A binder at this site had to cover exposed hydrophobic side chains while accommodating the charged groups scattered among them. The site, spread over helices, loops and strands, belonged to a nuclear transport factor 2 family protein from Pseudomonadota, and the starting design was a 65-residue helical minibinder. All structures and binding effects described here were computed, and none was measured.

Target sequence: MSSLRAFAFVALLALSSGLQPALAAQNDPKDVAAIREVVEAFRTSIIKKDKATFVTLFVSDNPAHVTWQLVDDDARVARLKTFVPEVRRVVRWPENNFLTMIDRITAVGSESIEEVFRDPVIDTDGEIASVNFNYSLLVNGKEEHWGREMWHLVRSDDGWKIISVIWSQRDPVPQ

Starting binder sequence: MSYEDLSEEQKELLEELLELAKEFKKKGISLYRFFEVAELIAFNLGQPEAAEVAKKIGQAIWKEN

Here is the predicted structure of the unmutated complex.
Amino acid sequence: MSSLRAFAFVALLALSSGLQPALAAQNDPKDVAAIREVVEAFRTSIIKKDKATFVTLFVSDNPAHVTWQLVDDDARVARLKTFVPEVRRVVRWPENNFLTMIDRITAVGSESIEEVFRDPVIDTDGEIASVNFNYSLLVNGKEEHWGREMWHLVRSDDGWKIISVIWSQRDPVPQ
Amino acid sequence: MSYEDLSEEQKELLEELLELAKEFKKKGISLYRFFEVAELIAFNLGQPEAAEVAKKIGQAIWKEN
């Protein structure tokens, strides 16, 4: 094949690739369904106090690889300062991670724990994802705190995995 | 870490956390809420070991009725 024909062939392949540039498939139903399974497994593993399942939902069993960060609202920070003047709304503690959270849930014995997910919104291009929702944490059927929760996920060789969870915490509003 | 390994400062915090546990139980507040508060206080004071001891004692307190 002459050099001119080789260049024309390569240019045609490049033009064909560029004529209909693929947009990342936004919210492909297969990907959304797989991510909903992660959300459901997260929810039910808390109810069942199933640490083994809960840990599999994260990108690694090393908590240093997963962002796990609460943010207290102004009212909670103000109340906590009466006991701990140094309390801040955002502090990075290595001891506050998804492993210690599920351990706390298992350690309360027969107390029921449920996170309620309100209308979770999934956004994904098939390689990365976010899940965003309003939540309430119920303990013995009573709301302990509420807020907004946001996840980031990655599609690993072993499926969709959580790499980051952040959330706000608000006490219930007094009547 | 055992109780005997705690510093005087950690023992003082533990005593305060245990009084809080008794108050929470008396008011019908959950053991889960006690764990969250104990961790938050102890972590902010740089004394996570005191929280771990307090949580174990809190488990016993809630079982007593």
């Amino acid at each position: 094949m002459s050099s001119l024909r080789a260049f024309a062939f390569v240019a045609l392949l490049a033009l064909s690739s560029g004529l209909q540039p693929a947009l990342a498939a936004q919210n492909d139903p297969k990907d959304v369904a797989a991510i909903r399974e992660v959300v459901e497994a997260f929810r039910t593993s808390i109810i069942k106090k199933d640490k083994a399942t809960f840990v599999t939902l994260f990108v690694s069993d090393n908590p240093a690889h997963v962002t796990w960060q609460l943010v207290d609202d102004d009212a909670r920070v103000a109340r906590l300062k009466t006991f701990v003047p140094e309390v801040r709304r955002v502090v990075r503690w290595p001891e506050n991670n998804f492993l210690t959270m599920i351990d706390r849930i298992t350690a309360v014995g027969s107390e029921s724990i449920e996170e309620v997910f309100r209308d979770p919104v999934i956004d994904t291009d098939g390689e990365i994802a976010s899940v965003n929702f309003n939540y309430s944490l119920l303990v013995n059927g009573k709301e302990e705190h509420w807020g907004r929760e946001m996840w980031h996920l990655v599609r690993s060789d072993d499926g969709w995995k959580i790499i980051s969870v952040i959330w706000s915490q608000r006490d219930p509003v007094p009547q | 870490m055992s109780y005997e390994d705690l510093s005087e400062e950690q023992k003082e915090l533990l005593e305060e956390l245990l009084e809080l546990a008794k108050e929470f139980k008396k008011k019908g507040i959950s053991l889960y809420r006690f764990f969250e508060v104990a961790e938050l206080i102890a972590f902010n004071l740089g004394q996570p070991e005191a929280a771990e001891v307090a949580k174990k004692i809190g488990q016993a307190i809630w079982k007593e009725n």

Each round altered the reference, meaning the best design up to that point. Substituted residues always belonged to the binder.

Round 1 put histidine in place of Trp62, in helix 3. By the model's reckoning, this variant was a far weaker binder than the reference. Tryptophan had only grazed target Glu111, yet with histidine no reliable bound arrangement emerged. So marginal a contact did not explain the loss; the large ring may have supported the binder's own fold. Trp62 was kept.

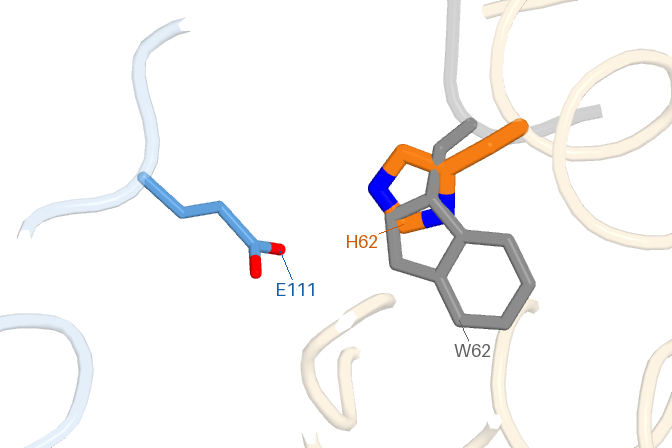
Histidine in place of Trp62 beside target Glu111, with the old side chain gray, the new one orange and target residues blue. The close-ups each come from a single predicted structure, whose polar contacts are dashed; only those that persist from model to model count as bonds in the text.

Round 2 combined leucine in place of Phe35, methionine in place of Val37 and phenylalanine in place of Leu40, all in helix 2. The net prediction was improved binding, and the variant became the reference. Leu40 had touched only target Trp93, whereas Phe40 also reached Leu80, Val84 and Val87. Leu35 retained target Arg104 but gave up Ala107 and Val108, and neither residue at position 37 made steady contact. Fuller coverage of the hydrophobic patch was a plausible cause, although no substitution was isolated.

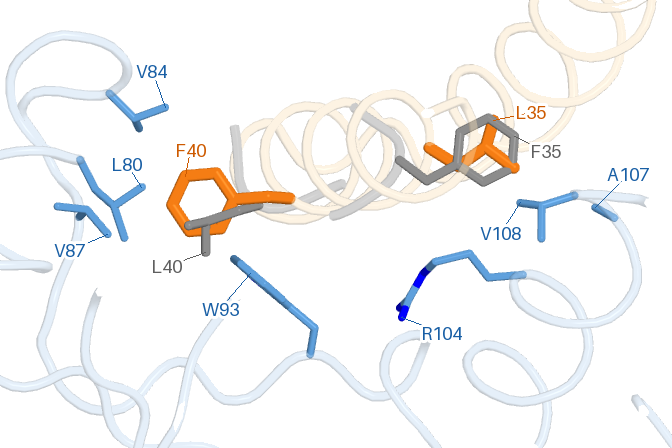
Phenylalanine in place of Leu40 and leucine in place of Phe35, with target Leu80, Val84, Val87, Trp93, Arg104, Ala107 and Val108.

In round 3, tyrosine in place of Phe43, in helix 2, seemed inconsequential for predicted binding. Both rings lay against target Trp93, Glu95 and Asn96, although a backbone hydrogen bond to Trp93 disappeared. The added hydroxyl found no partner, and Phe43 stayed.

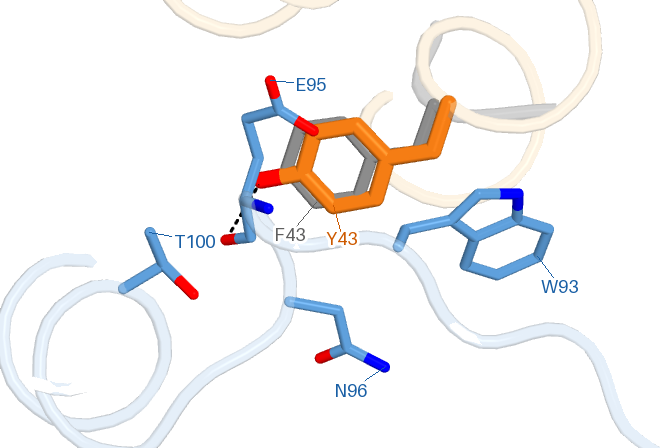
Tyrosine in place of Phe43, with target Trp93, Glu95, Asn96 and Thr100.

Round 4 checked serine in place of Asn44 in silico, and it looked like an upgrade. Both side chains, late in helix 2, rested on target Val84 and Trp93, so the contacts offered no explanation. A smaller polar group may have fitted this hydrophobic surface more easily. Ser44 was carried forward.

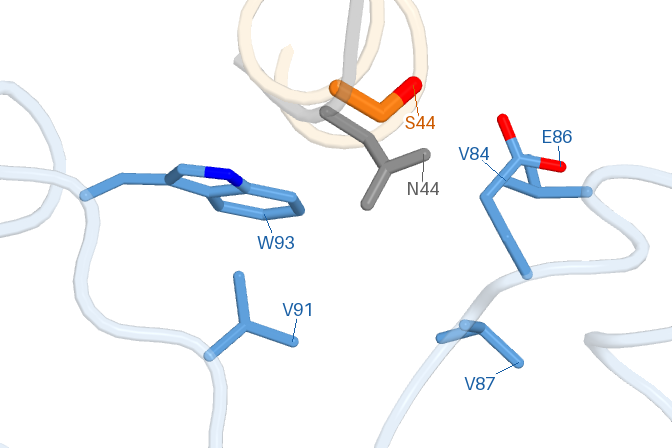
Serine in place of Asn44, with target Val84, Glu86, Val87, Val91 and Trp93.

Round 5 put threonine in place of Ser30, in the loop before helix 2, and the model rated the variant about equal to the reference. Serine had brushed target Glu111, Val139, Asn140 and Glu144, while threonine settled against Glu111 and Val139. The extra methyl group apparently added little, and Ser30 remained.

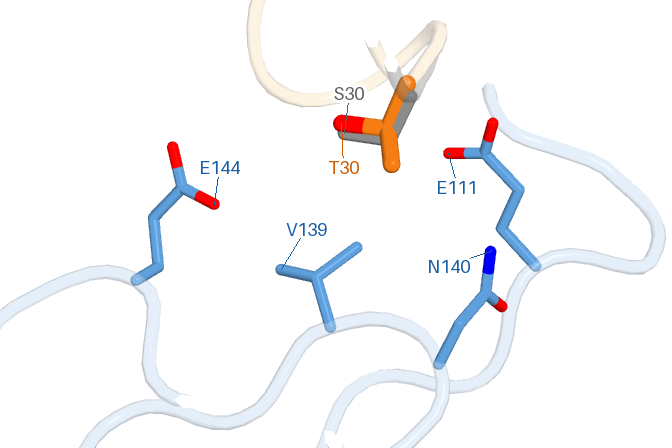
Threonine in place of Ser30, with target Glu111, Val139, Asn140 and Glu144.

For glutamate in place of Tyr32, early in helix 2, round 6 predicted much poorer binding. Tyrosine had hydrogen-bonded to target Arg104 and packed against it, Val108, Ile113, Leu137 and Val139. Glutamate formed a salt bridge with Arg104 and kept the backbone hydrogen bond to Glu111, but lost Leu137 and approached the like-charged Glu144. An ion pair probably could not compensate for placing a carboxylate among hydrophobic residues. Tyr32 was retained.

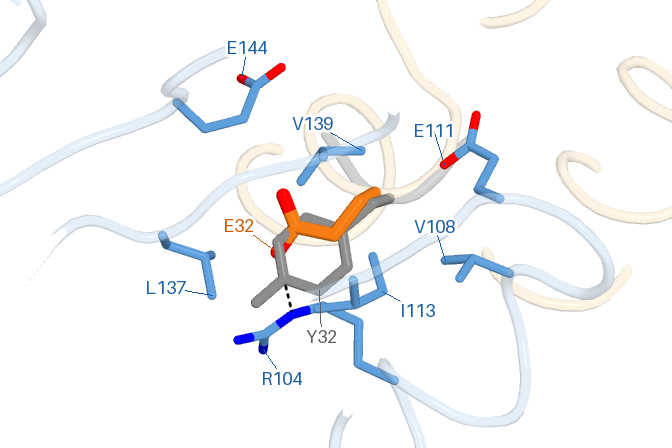
Glutamate in place of Tyr32, with target Arg104, Val108, Glu111, Ile113, Leu137, Val139 and Glu144.

In round 7, aspartate in place of Ser30, methionine in place of Leu31 and glutamine in place of Ser44 together appeared strongly unfavorable to predicted binding. Asp30 hydrogen-bonded to target Asn140 but sat near the negative Glu111. Met31, at the start of helix 2, preserved leucine's contacts with target Val108 and Glu111. Gln44 left target Val84 and Trp93 for Val87 and a hydrogen bond to the Arg88 backbone. Repulsion, lost packing or both could have been responsible, and the set was discarded.

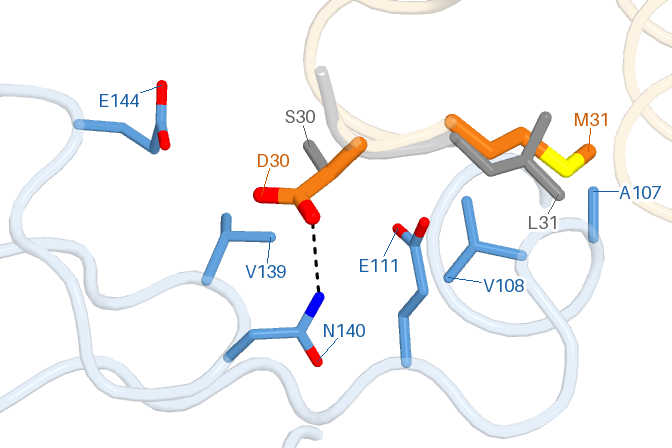
Aspartate in place of Ser30 and methionine in place of Leu31, with target Ala107, Val108, Glu111, Val139, Asn140 and Glu144.

Round 8 examined phenylalanine in place of Leu35, leucine in place of Phe40 and asparagine in place of Ser44; in silico, the combination looked like a downgrade. Phe35 regained target Ala107 and Val108, but Leu40 held only Leu80, and Asn44 exchanged Trp93 for Val87. Thinner coverage around Trp93 may have outweighed the recovered contacts. The reference stood.

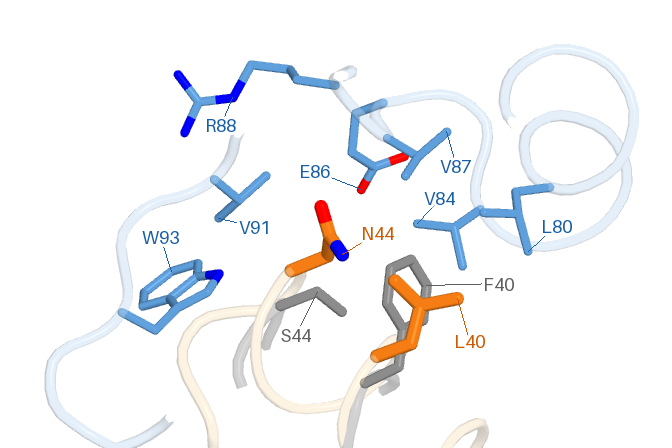
Leucine in place of Phe40 and asparagine in place of Ser44, with target residues including Leu80, Val84, Val87 and Trp93.

Round 9 introduced leucine in place of Phe40, alanine in place of Phe43 and, in helix 3, alanine in place of Pro48. The model judged this a far weaker binder. Leu40 lost target Val84 and Val87, Ala43 lost Glu95 and Asn96, and Ala48 still touched Glu95. Binder Ser44 also parted from Trp93. Removing both rings probably left the patch underfilled, although the individual costs were unresolved. None was adopted.

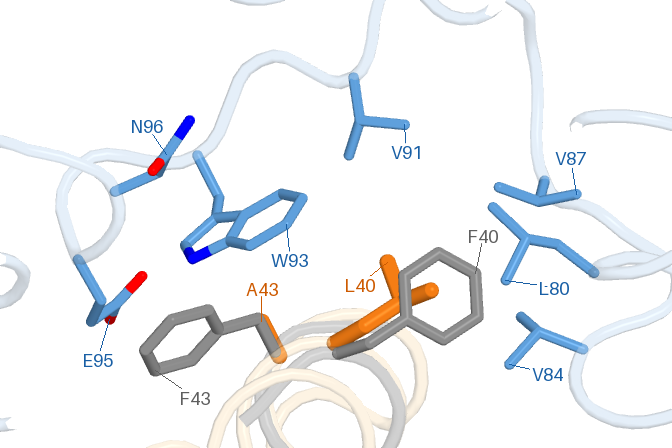
Leucine in place of Phe40 and alanine in place of Phe43, with target residues including Val84, Val87, Trp93, Glu95 and Asn96.

The result of round 10, phenylalanine in place of Leu35 alone, was essentially unchanged predicted binding. The ring added target Ala107 and Val108 to the Arg104 contact, while binder Lys55 lost Ala107. This tolerance suggested that the loss in round 8 arose at positions 40 and 44. Leu35 stayed.

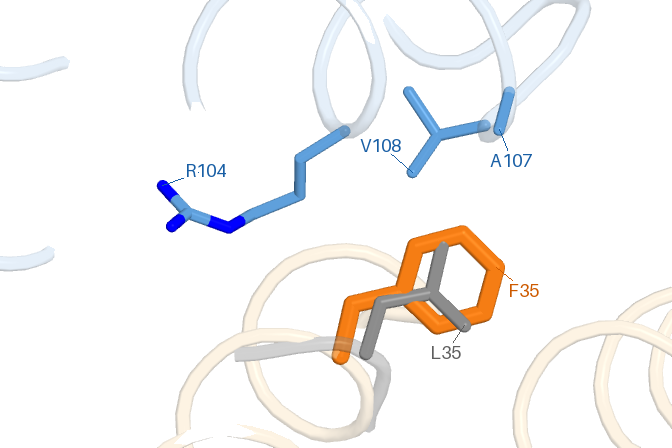
Phenylalanine in place of Leu35, with target Arg104, Ala107 and Val108.

In round 11, aspartate in place of Glu36, in helix 2, seemed to make no real difference to modelled binding. The shorter acid still packed against target Arg104 and added a salt bridge to it. The cost of stripping water from the charges may have offset their attraction. The reference was unchanged.

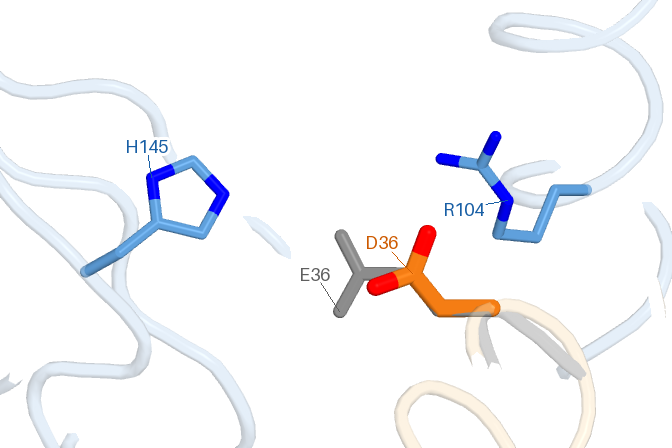
Aspartate in place of Glu36, with target Arg104 and His145.

Round 12 tested asparagine in place of Pro48 in silico, and it looked like a step down. Asparagine kept proline's packing against target Glu95 and added a hydrogen bond, so the contacts did not account for the decline. Proline's rigidity may have helped to organize helix 3, and it was kept.

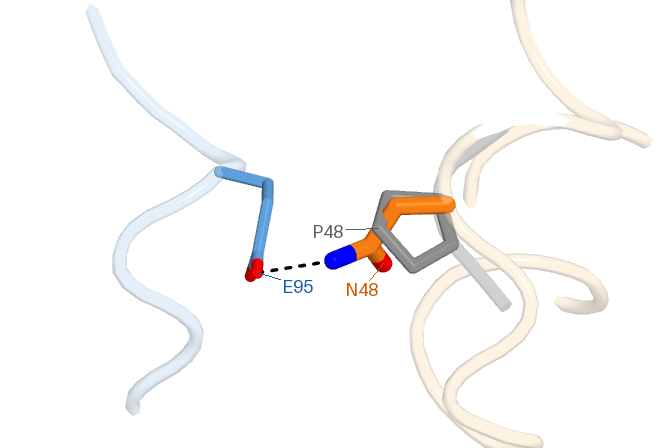
Asparagine in place of Pro48, with target Glu95.

Round 13 put proline in place of Glu49, early in helix 3. By the model's estimate, this was a stronger binder, and it became the reference. Neither residue touched the target steadily, so any benefit was presumably indirect, perhaps from stiffening the first turn of the helix, where proline is readily accommodated.

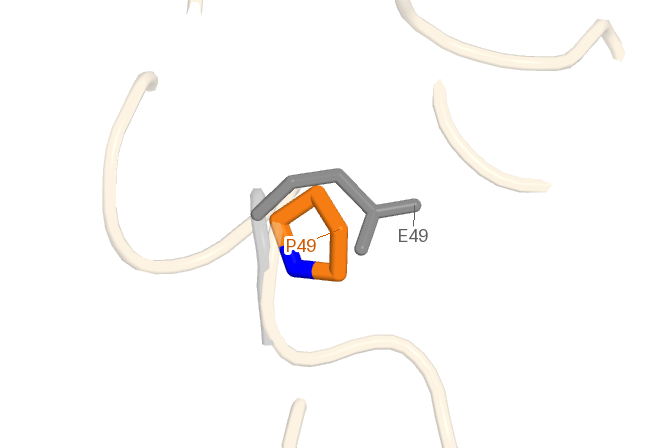
Proline in place of Glu49, with no target residue close enough to be drawn.

For alanine in place of Glu36, in round 14, the predicted result was improved binding. Glutamate had packed against target Arg104 and hydrogen-bonded to His145; alanine merely skimmed Arg104, while binder Arg33 gained packing against target Glu144. Taken with the aspartate result, this suggested that an acid here did not repay its burial, and alanine also suits helices well. Ala36 was carried forward.

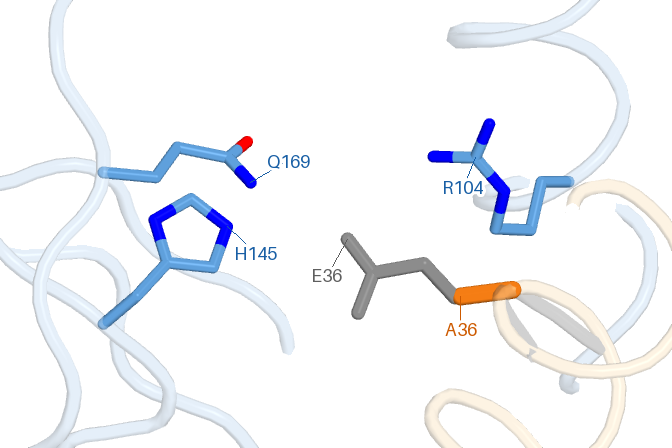
Alanine in place of Glu36, with target Arg104, His145 and Gln169.

In round 15, arginine in place of Glu39, in helix 2, appeared highly unfavorable to computed binding. The salt bridge with target Arg104 gave way to neighboring positive charges, which a new hydrogen bond to Asn96 apparently could not offset. Binder Tyr32, Met37 and Ile41 also lost packing against target Arg104, Leu80 and Phe83, respectively. Glu39 was retained.

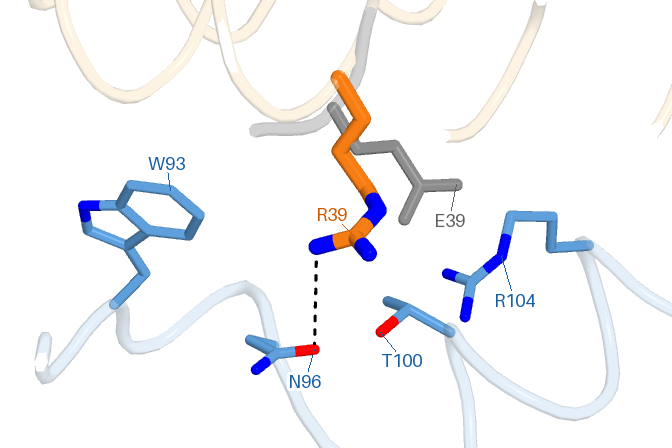
Arginine in place of Glu39, with target Trp93, Asn96, Thr100 and Arg104.

Round 16 assessed lysine in place of Gln59, in helix 3, and the calculation indicated a downgrade. Glutamine had hydrogen-bonded to the backbone of target Ala107, whereas lysine only rested against that residue, and binder Ile41 lost target Phe83. The amide was probably the better match for that backbone, and Gln59 stayed.

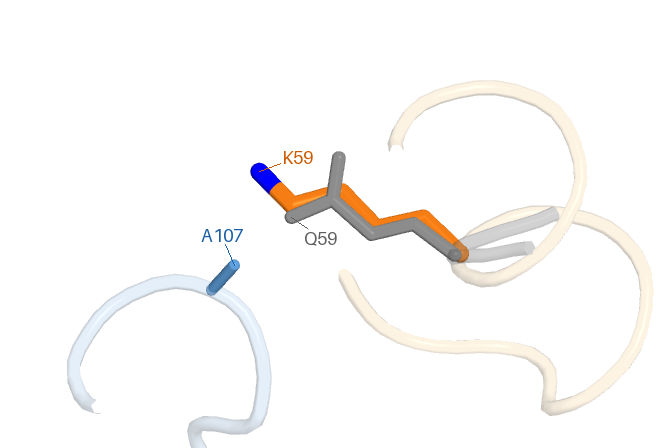
Lysine in place of Gln59, with target Ala107.

The best design overall came from round 14 and carried Leu35, Ala36, Met37, Phe40, Ser44 and Pro49. It was predicted to bind far better than the starting design, with a confidently modelled interface.

Final binder sequence: MSYEDLSEEQKELLEELLELAKEFKKKGISLYRFLAMAEFIAFSLGQPPAAEVAKKIGQAIWKEN

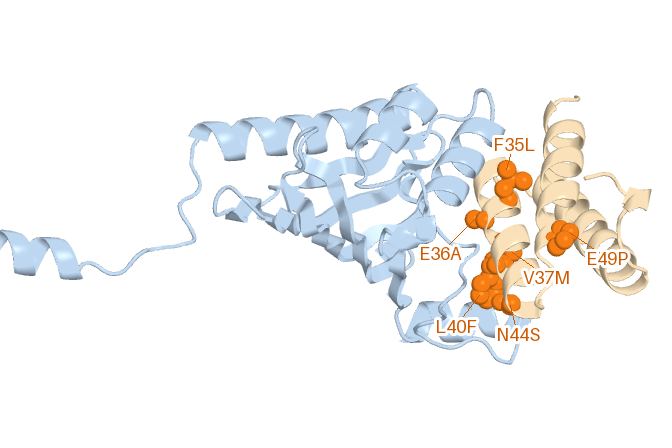
The final complex, with the target pale blue, the binder pale orange and side chains differing from the start as orange spheres.

The predictions favored two aromatic anchors on the binder. Tyr32 covered the target surface formed by Val108, Ile113, Leu137 and Val139 while hydrogen-bonding to Arg104. Phe40 spanned target Leu80, Val84, Val87 and Trp93, supported by phenylalanine or tyrosine at binder position 43, a small serine at 44, and Met37 and Ile41 against target Phe83. Among polar contacts, the models favored an acid at 39 opposite target Arg104 and glutamine at 59 for the Ala107 backbone, and they preserved the salt bridge from binder Arg33 to target Glu144.

Elsewhere on the binder, the calculations preferred alanine at 36, prolines at 48 and 49 and tryptophan at 62, and accepted leucine or phenylalanine at 35 and serine or threonine at 30. They argued against an acid at 32, a positive charge at 39, lysine at 59 and shrinking the residues at 40 and 43 together. An added hydrogen bond or salt bridge was not in itself enough to improve predicted binding.